# Mutations in a nanobody designed against a DksA C4-type domain-containing protein

Target, from Pseudomonadota: MTVREHEIRERQFEFDEKRRKLRDLNDLRQHIEASLDRIASGPAGSYGDNRPVEERRETLRKSLDDIDRQISETEIAMEAARSFLEESENVRDGYDRVPVAVGKGRGRGQVEHIRIVRAQRG

Starting nanobody: QVQLQESGGGLVQAGGSLRLSCAASGSISSDSIIGWYRQAPGKQREFVAISFLRVTTYAGSVKGRFTISRDNAKNTVYLQMNSLEPEDTAVYYCNVDKYPDEYWGQGTQVTVSA

Computed backbone of the complex, before any changes:
Amino acid sequence: MTVREHEIRERQFEFDEKRRKLRDLNDLRQHIEASLDRIASGPAGSYGDNRPVEERRETLRKSLDDIDRQISETEIAMEAARSFLEESENVRDGYDRVPVAVGKGRGRGQVEHIRIVRAQRG
Amino acid sequence: QVQLQESGGGLVQAGGSLRLSCAASGSISSDSIIGWYRQAPGKQREFVAISFLRVTTYAGSVKGRFTISRDNAKNTVYLQMNSLEPEDTAVYYCNVDKYPDEYWGQGTQVTVSA
Repeated sequence: MTVREHEIRERQFEFDEKRRKLRDLNDLRQHIEASLDRIASGPAGSYGDNRPVEERRETLRKSLDDIDRQISETEIAMEAARSFLEESENVRDGYDRVPVAVGKGRGRGQVEHIRIVRAQRG
Repeated sequence: QVQLQESGGGLVQAGGSLRLSCAASGSISSDSIIGWYRQAPGKQREFVAISFLRVTTYAGSVKGRFTISRDNAKNTVYLQMNSLEPEDTAVYYCNVDKYPDEYWGQGTQVTVSA
């Protein structure tokens, strides 16, 4: 296995790991939002807690701030990994896509589109 | 139905470390949200750390110093606290949240002296 192939495999692993973490972050965010909705109901059985609903909401809201920060950081890391993989694909596949005029340009007369390997989520 | 018992609190010098444990009387499912919260005298209870699947999240004031973890085989949640500061003095509470149920421990006192 070449050094290049090792690098590509490592970046694919990083991208997949970050995608999985992003899914968990989004799921956690959704659970926290659901907990905020439950706090409006004030479930009995919370230990020794007479605090106002707004106080409990503020505590959970602060956790959302860090979660949202991690979502942004993870999206940035995923974009970086995706860009490396796209550059690696371009180098590996010859990158150039040139329409070939008769008797000029590349001698084989073929056109090869650059493959893009990235998430469609934007 | 699930009872939580914190332990590991105490008095420690600034710069020191403590490890809090939270033992659960029943199984904690892997998709439960687990967390640590703290309340200093005269202050509101505040979020310290939450763990859910591959994600951990921390309050800004403790990030880099505290680490939440769990051992599902032992039904135990941990909070490793390093580089403790006097402002970390509080009662620390363990929390397990699995909709529709939420469980809290009774708390353990952590006191950090200058």

Each chain is numbered sequentially, without an antibody numbering scheme. The site was helical. The nanobody's CDR1 and CDR2 lay against target D24, L25, D27, L28 and H31, with CDR2 also reaching D66, I67 and Q70. Its framework met target E55, T59 and S63, and its CDR3 met target R38 and R56. All structures and binding changes were predicted computationally, and none was confirmed by measurement.

## T56R

Binder T56, in CDR2, hydrogen-bonded through the backbone to target Q70. Predicted binding of the T56R mutant was about as strong as that of the starting design, which was retained. Arginine kept the bond, suggesting that the side chain mattered little here.

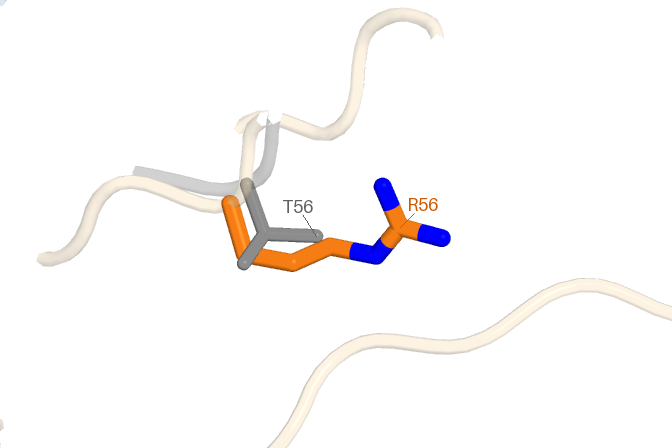
Close-up of T56R, with the old side chain gray and the new one orange; target residues, blue in other close-ups, are too distant to be drawn. Dashes in these pictures mark polar contacts in a single prediction; the text goes by what most predictions agree on, which may be fewer bonds.

## V55Y/Y58E/D97S

In CDR2, V55 packed against target D24 and L25, and Y58 made a backbone hydrogen bond to target D66. CDR3 D97 grazed target S35 and R38. Together, the mutations were predicted to hurt binding severely and were dropped. No reliable pose emerged. Tyrosine may have crowded the helix, or glutamate repelled target D66, but neither effect was isolated.

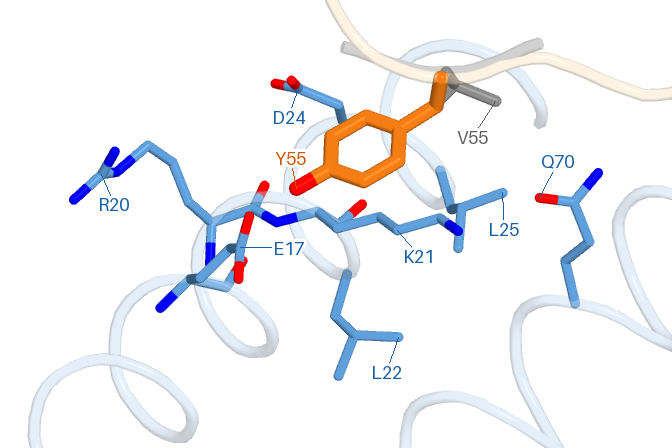
V55Y laid onto the earlier design's pose, near target K21, D24 and L25.

## T57G

CDR2 T57 hydrogen-bonded to target D66 and packed against target D66 and I67. Modelling suggested that T57G enhanced recognition, and it became the best design so far. Glycine only brushed target D66, I67 and Q70. Binder Y99 gained contact with target A34, while binder I50 left target L28 and binder R54 lost its backbone bond to target D24. Removing the side chain may have let the nanobody settle more comfortably against the helices.

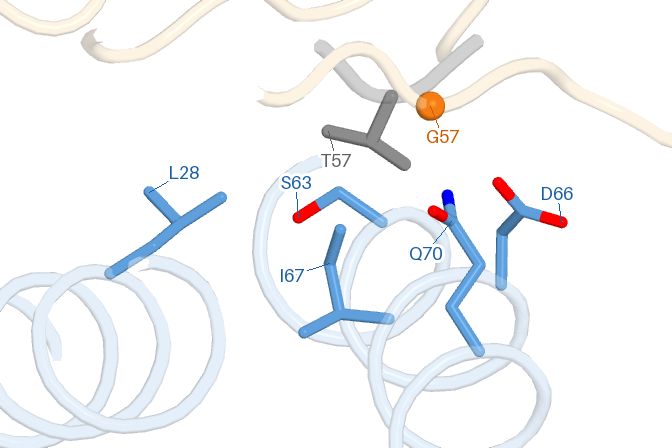
T57G beside target D66, I67 and Q70.

## D97Y

In the T57G design, CDR3 D97 formed a salt bridge with target R56. D97Y was predicted to weaken binding greatly and was discarded. The mutant could not be placed with confidence, probably because a bulky, neutral ring could not replace a small acid among the target's arginines.

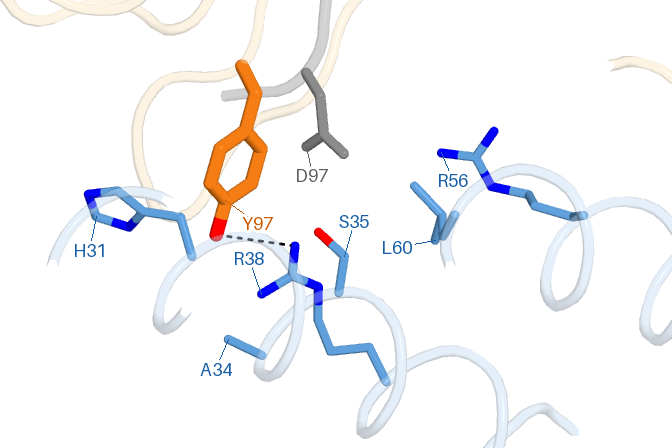
D97Y near target S35, R38 and R56.

## E102W

CDR3 E102 lay against target R56 and formed a salt bridge with it. The computed verdict on E102W was strongly unfavorable, and it was not kept. Tryptophan made only glancing contact with that arginine, so the lost charge pairing was the likely cause.

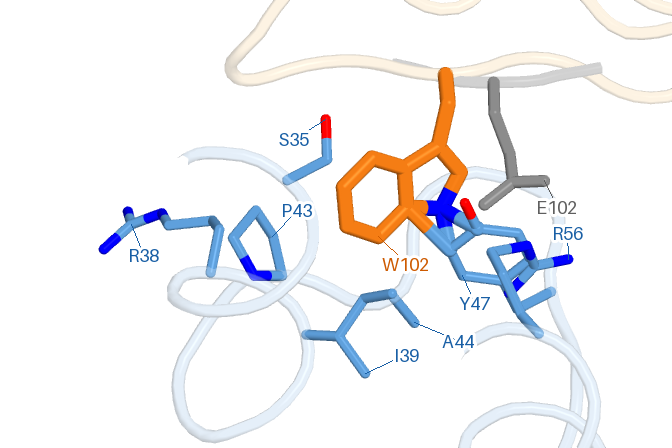
E102W near target R38, Y47 and R56.

## L53E/Y58R/Y99F

CDR2 L53 packed against target D24, Y58 made its backbone bond to target D66, and CDR3 Y99 rested on target A34 and R38. This mutant's predicted binding was far weaker than that of the best design so far, and it was set aside. It had no dependable pose. Glutamate beside target D24 may have been repelled, although the other mutations could also have contributed.

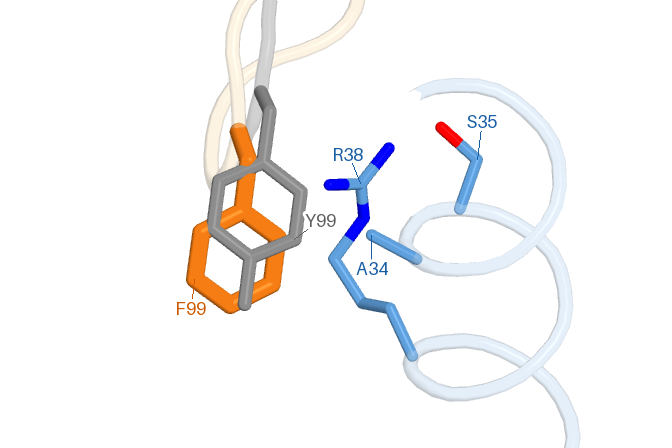
Y99F near target A34, S35 and R38.

## I33V

CDR1 I33 packed against target L28 and H31. I33V was predicted to help binding and was carried forward with T57G. Valine preserved those contacts, and binder I50 now reached target I32. The shorter side chain possibly allowed a closer fit around this hydrophobic patch.

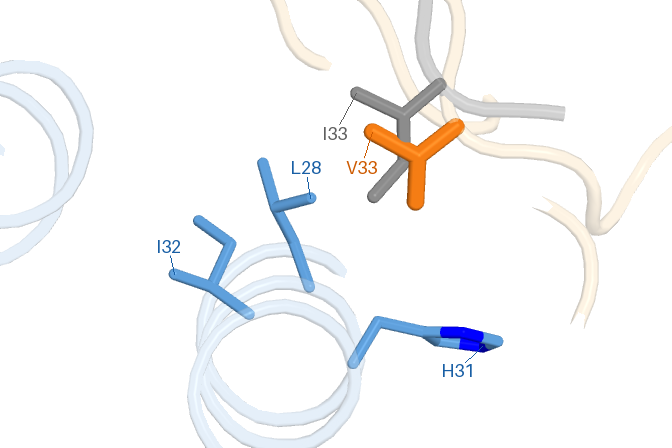
I33V beside target L28, H31 and I32.

## P100I

CDR3 P100 lay at the edge of the interface, brushing target R38. Modelling suggested that P100I hardly affected recognition, so it was not adopted. Isoleucine likewise only skimmed that arginine. Binder Y99 gained packing on target H31 and a backbone bond to target R38, while binder F52 lost target H31, changes that may have offset each other.

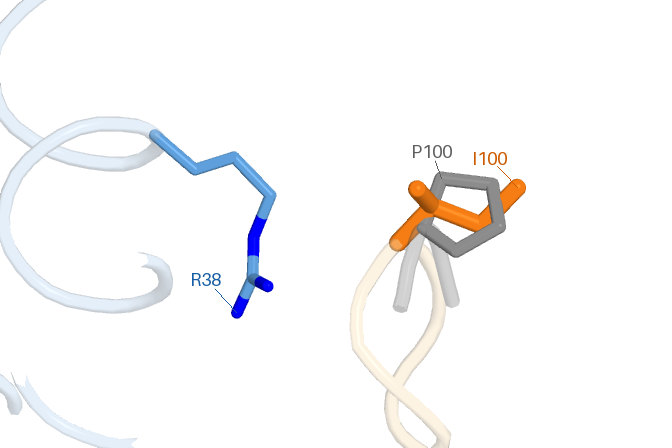
P100I near target R38.

## I50D/R54L/D97S

CDR2 I50 packed against target I32, and R54 lay against the like-charged target R20. CDR3 D97 now hydrogen-bonded to target S35 and formed salt bridges with target R38 and R56. The combination was predicted to weaken binding sharply and was rejected. No convincing pose was found. Burying an acid beside target I32 and removing the acid at binder position 97 plausibly outweighed any relief of repulsion from target R20.

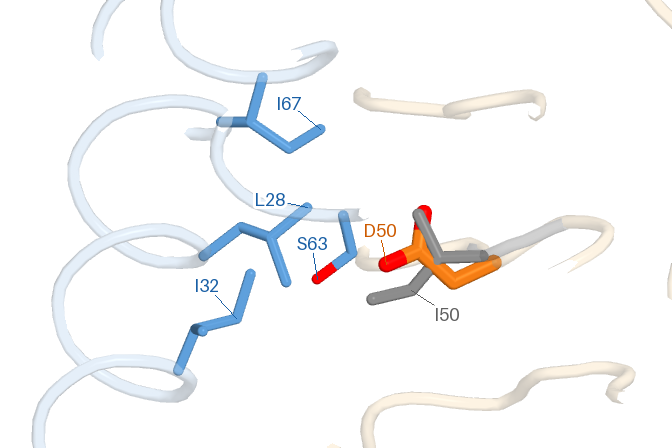
I50D laid onto the earlier design's pose, near target L28, I32, S63 and I67.

## D31L/F52R/V55N

CDR1 D31 grazed target H31. In CDR2, F52 packed against target D27, L28 and H31, and V55 against target D24 and L25. The prediction for this mutant was highly unfavorable, and it went no further. Its placement was uncertain. Polar replacements at binder positions 52 and 55 may have suited the target's leucines poorly, but no single mutation could be blamed.

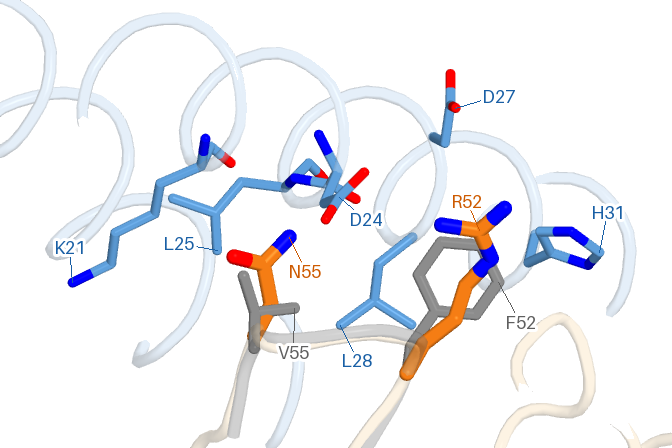
F52R and V55N laid onto the earlier design's pose, near target D24, L25, L28 and H31.

## I50S/V55E/D97Y

Binder I50 touched target I32, binder V55 touched target D24 and L25, and binder D97 paired with target S35, R38 and R56. Modelled binding of the mutant was much weaker than that of the best design so far, which stood. Again there was no reliable pose. D97Y alone had been damaging in an earlier background, and lost hydrophobic packing or an acid beside target D24 may have compounded it.

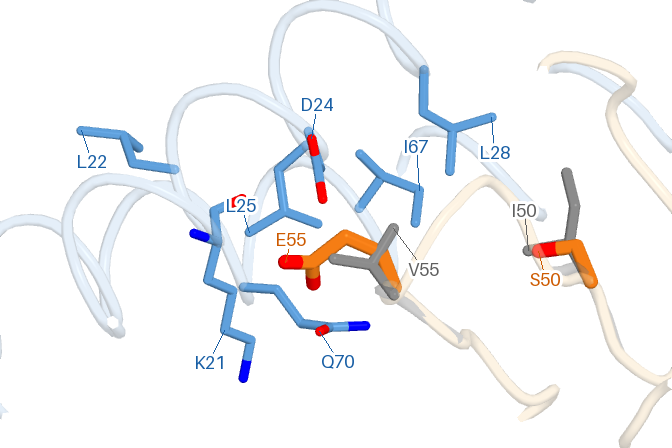
V55E and I50S laid onto the earlier design's pose, near target D24, L25 and L28.

## F52W

The ring of CDR2 F52 lay across target D27, L28 and H31. F52W was predicted to hurt binding badly and was discarded. Tryptophan kept those contacts, reached target D24 and hydrogen-bonded to target H31. However, binder Y37 lost a hydrogen bond to target R56, and binder L53 left target D24. The larger ring may have pushed the rest of the interface out of position.

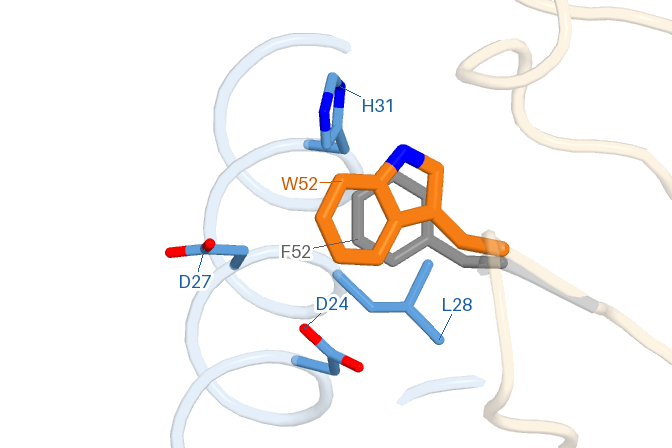
F52W beside target D24, D27, L28 and H31.

## G57M

CDR2 G57 made only light contact with target D66, I67 and Q70. Modelling suggested that G57M greatly hindered recognition, so glycine stayed. Methionine packed against target S63, D66 and I67, and binder R54 regained packing and a backbone bond with target D24. Yet framework F47 lost target K62 and S63, and framework Y37 lost its bond to target R56. As with threonine, a side chain here seemed to interfere with the overall fit.

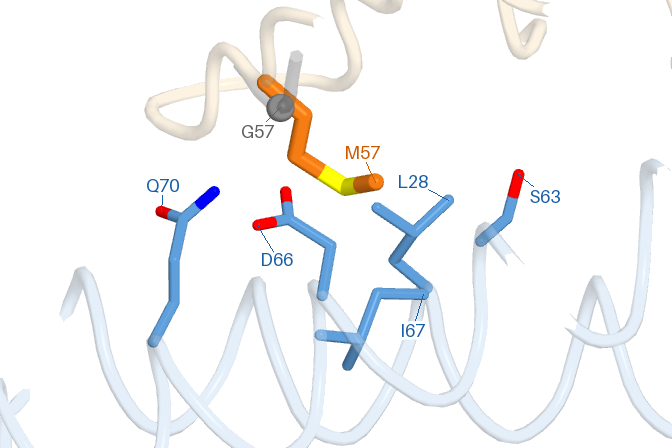
G57M beside target S63, D66 and I67.

## F52Y

Binder F52 again started from its contacts with target D27, L28 and H31. F52Y was predicted to leave binding essentially unchanged, and phenylalanine was retained. Tyrosine made the same new contacts as tryptophan, with target D24 and H31, without the losses elsewhere. A single ring apparently fitted, while the added hydrogen bond brought little.

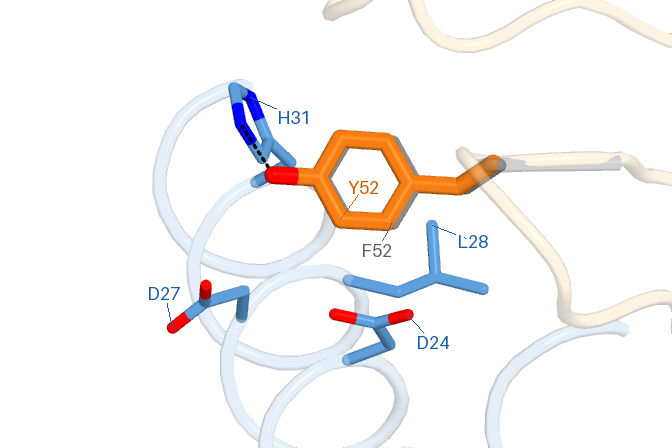
F52Y beside target D24, D27, L28 and H31.

## Y99K/P100Y/D101L

In CDR3, Y99 and P100 now only brushed target R38, and D101 had no persistent target contact. The computed verdict was favorable, and this mutant became the best design so far. Binder Y100 packed against target H31, A34 and R38, whereas binder K99 and L101 made no lasting contact. Binder D97 traded target S35 and R38 for packing and a hydrogen bond with target H31, which binder F52 released. The new ring may have covered the helix better, but its contribution was not isolated.

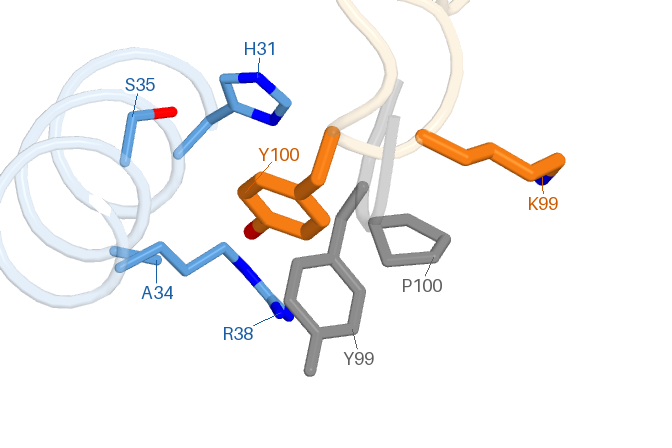
P100Y and Y99K near target H31, A34, S35 and R38.

## E102D

CDR3 E102 formed a salt bridge with target R56. Predicted binding of the E102D mutant was about equal to that of the best design so far, so glutamate stayed. Aspartate preserved the bridge, and binder F52 gained contact with target D24. Taken with E102W, this suggested that charge mattered more than the acid's length.

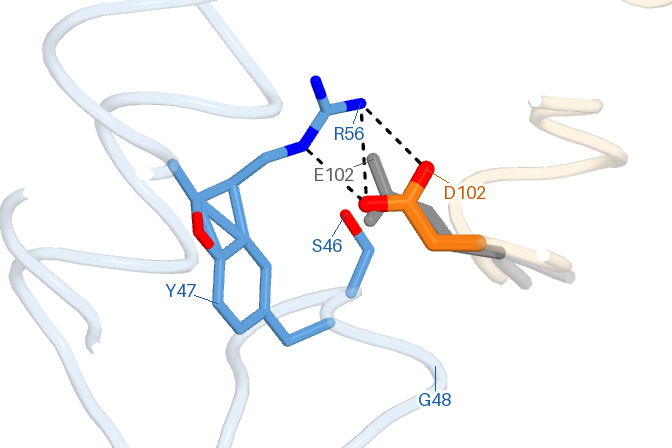
E102D near target Y47 and R56.

## Final design and the target's preferences

The best design overall, I33V/T57G/Y99K/P100Y/D101L, had a confidently modelled interface and was predicted to bind far better than the starting nanobody.

Final nanobody: QVQLQESGGGLVQAGGSLRLSCAASGSISSDSVIGWYRQAPGKQREFVAISFLRVTGYAGSVKGRFTISRDNAKNTVYLQMNSLEPEDTAVYYCNVDKKYLEYWGQGTQVTVSA

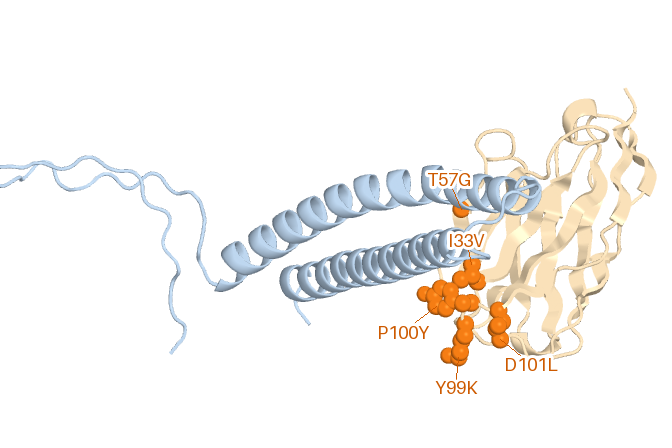
The final complex, with the target pale blue, the binder pale orange and side chains that differ from the start as orange spheres.

The predictions favored modestly sized hydrophobic side chains over target L25, L28, H31 and I32. Valine was preferred to isoleucine at binder position 33, and phenylalanine or tyrosine suited position 52. Binder I50 and V55 completed this patch, although they were changed only in combinations. Glycine was favored at binder position 57, facing target D66 and I67. Framework Y37, Q44, R45, F47 and W104, none of them varied, covered the target helix from E55 to S63.

In CDR3, the predictions favored aspartate at position 97, near target H31 and R56, and either acid at position 102 to pair with target R56. Tyrosine at binder position 100 covered target H31, A34 and R38, but was favored only as part of Y99K/P100Y/D101L.

The predictions argued against tryptophan at binder position 52, added bulk at 57 and aromatic replacements for the acids at 97 and 102. Less certainly, they also disfavored polar residues on the hydrophobic patch and acids beside target D24.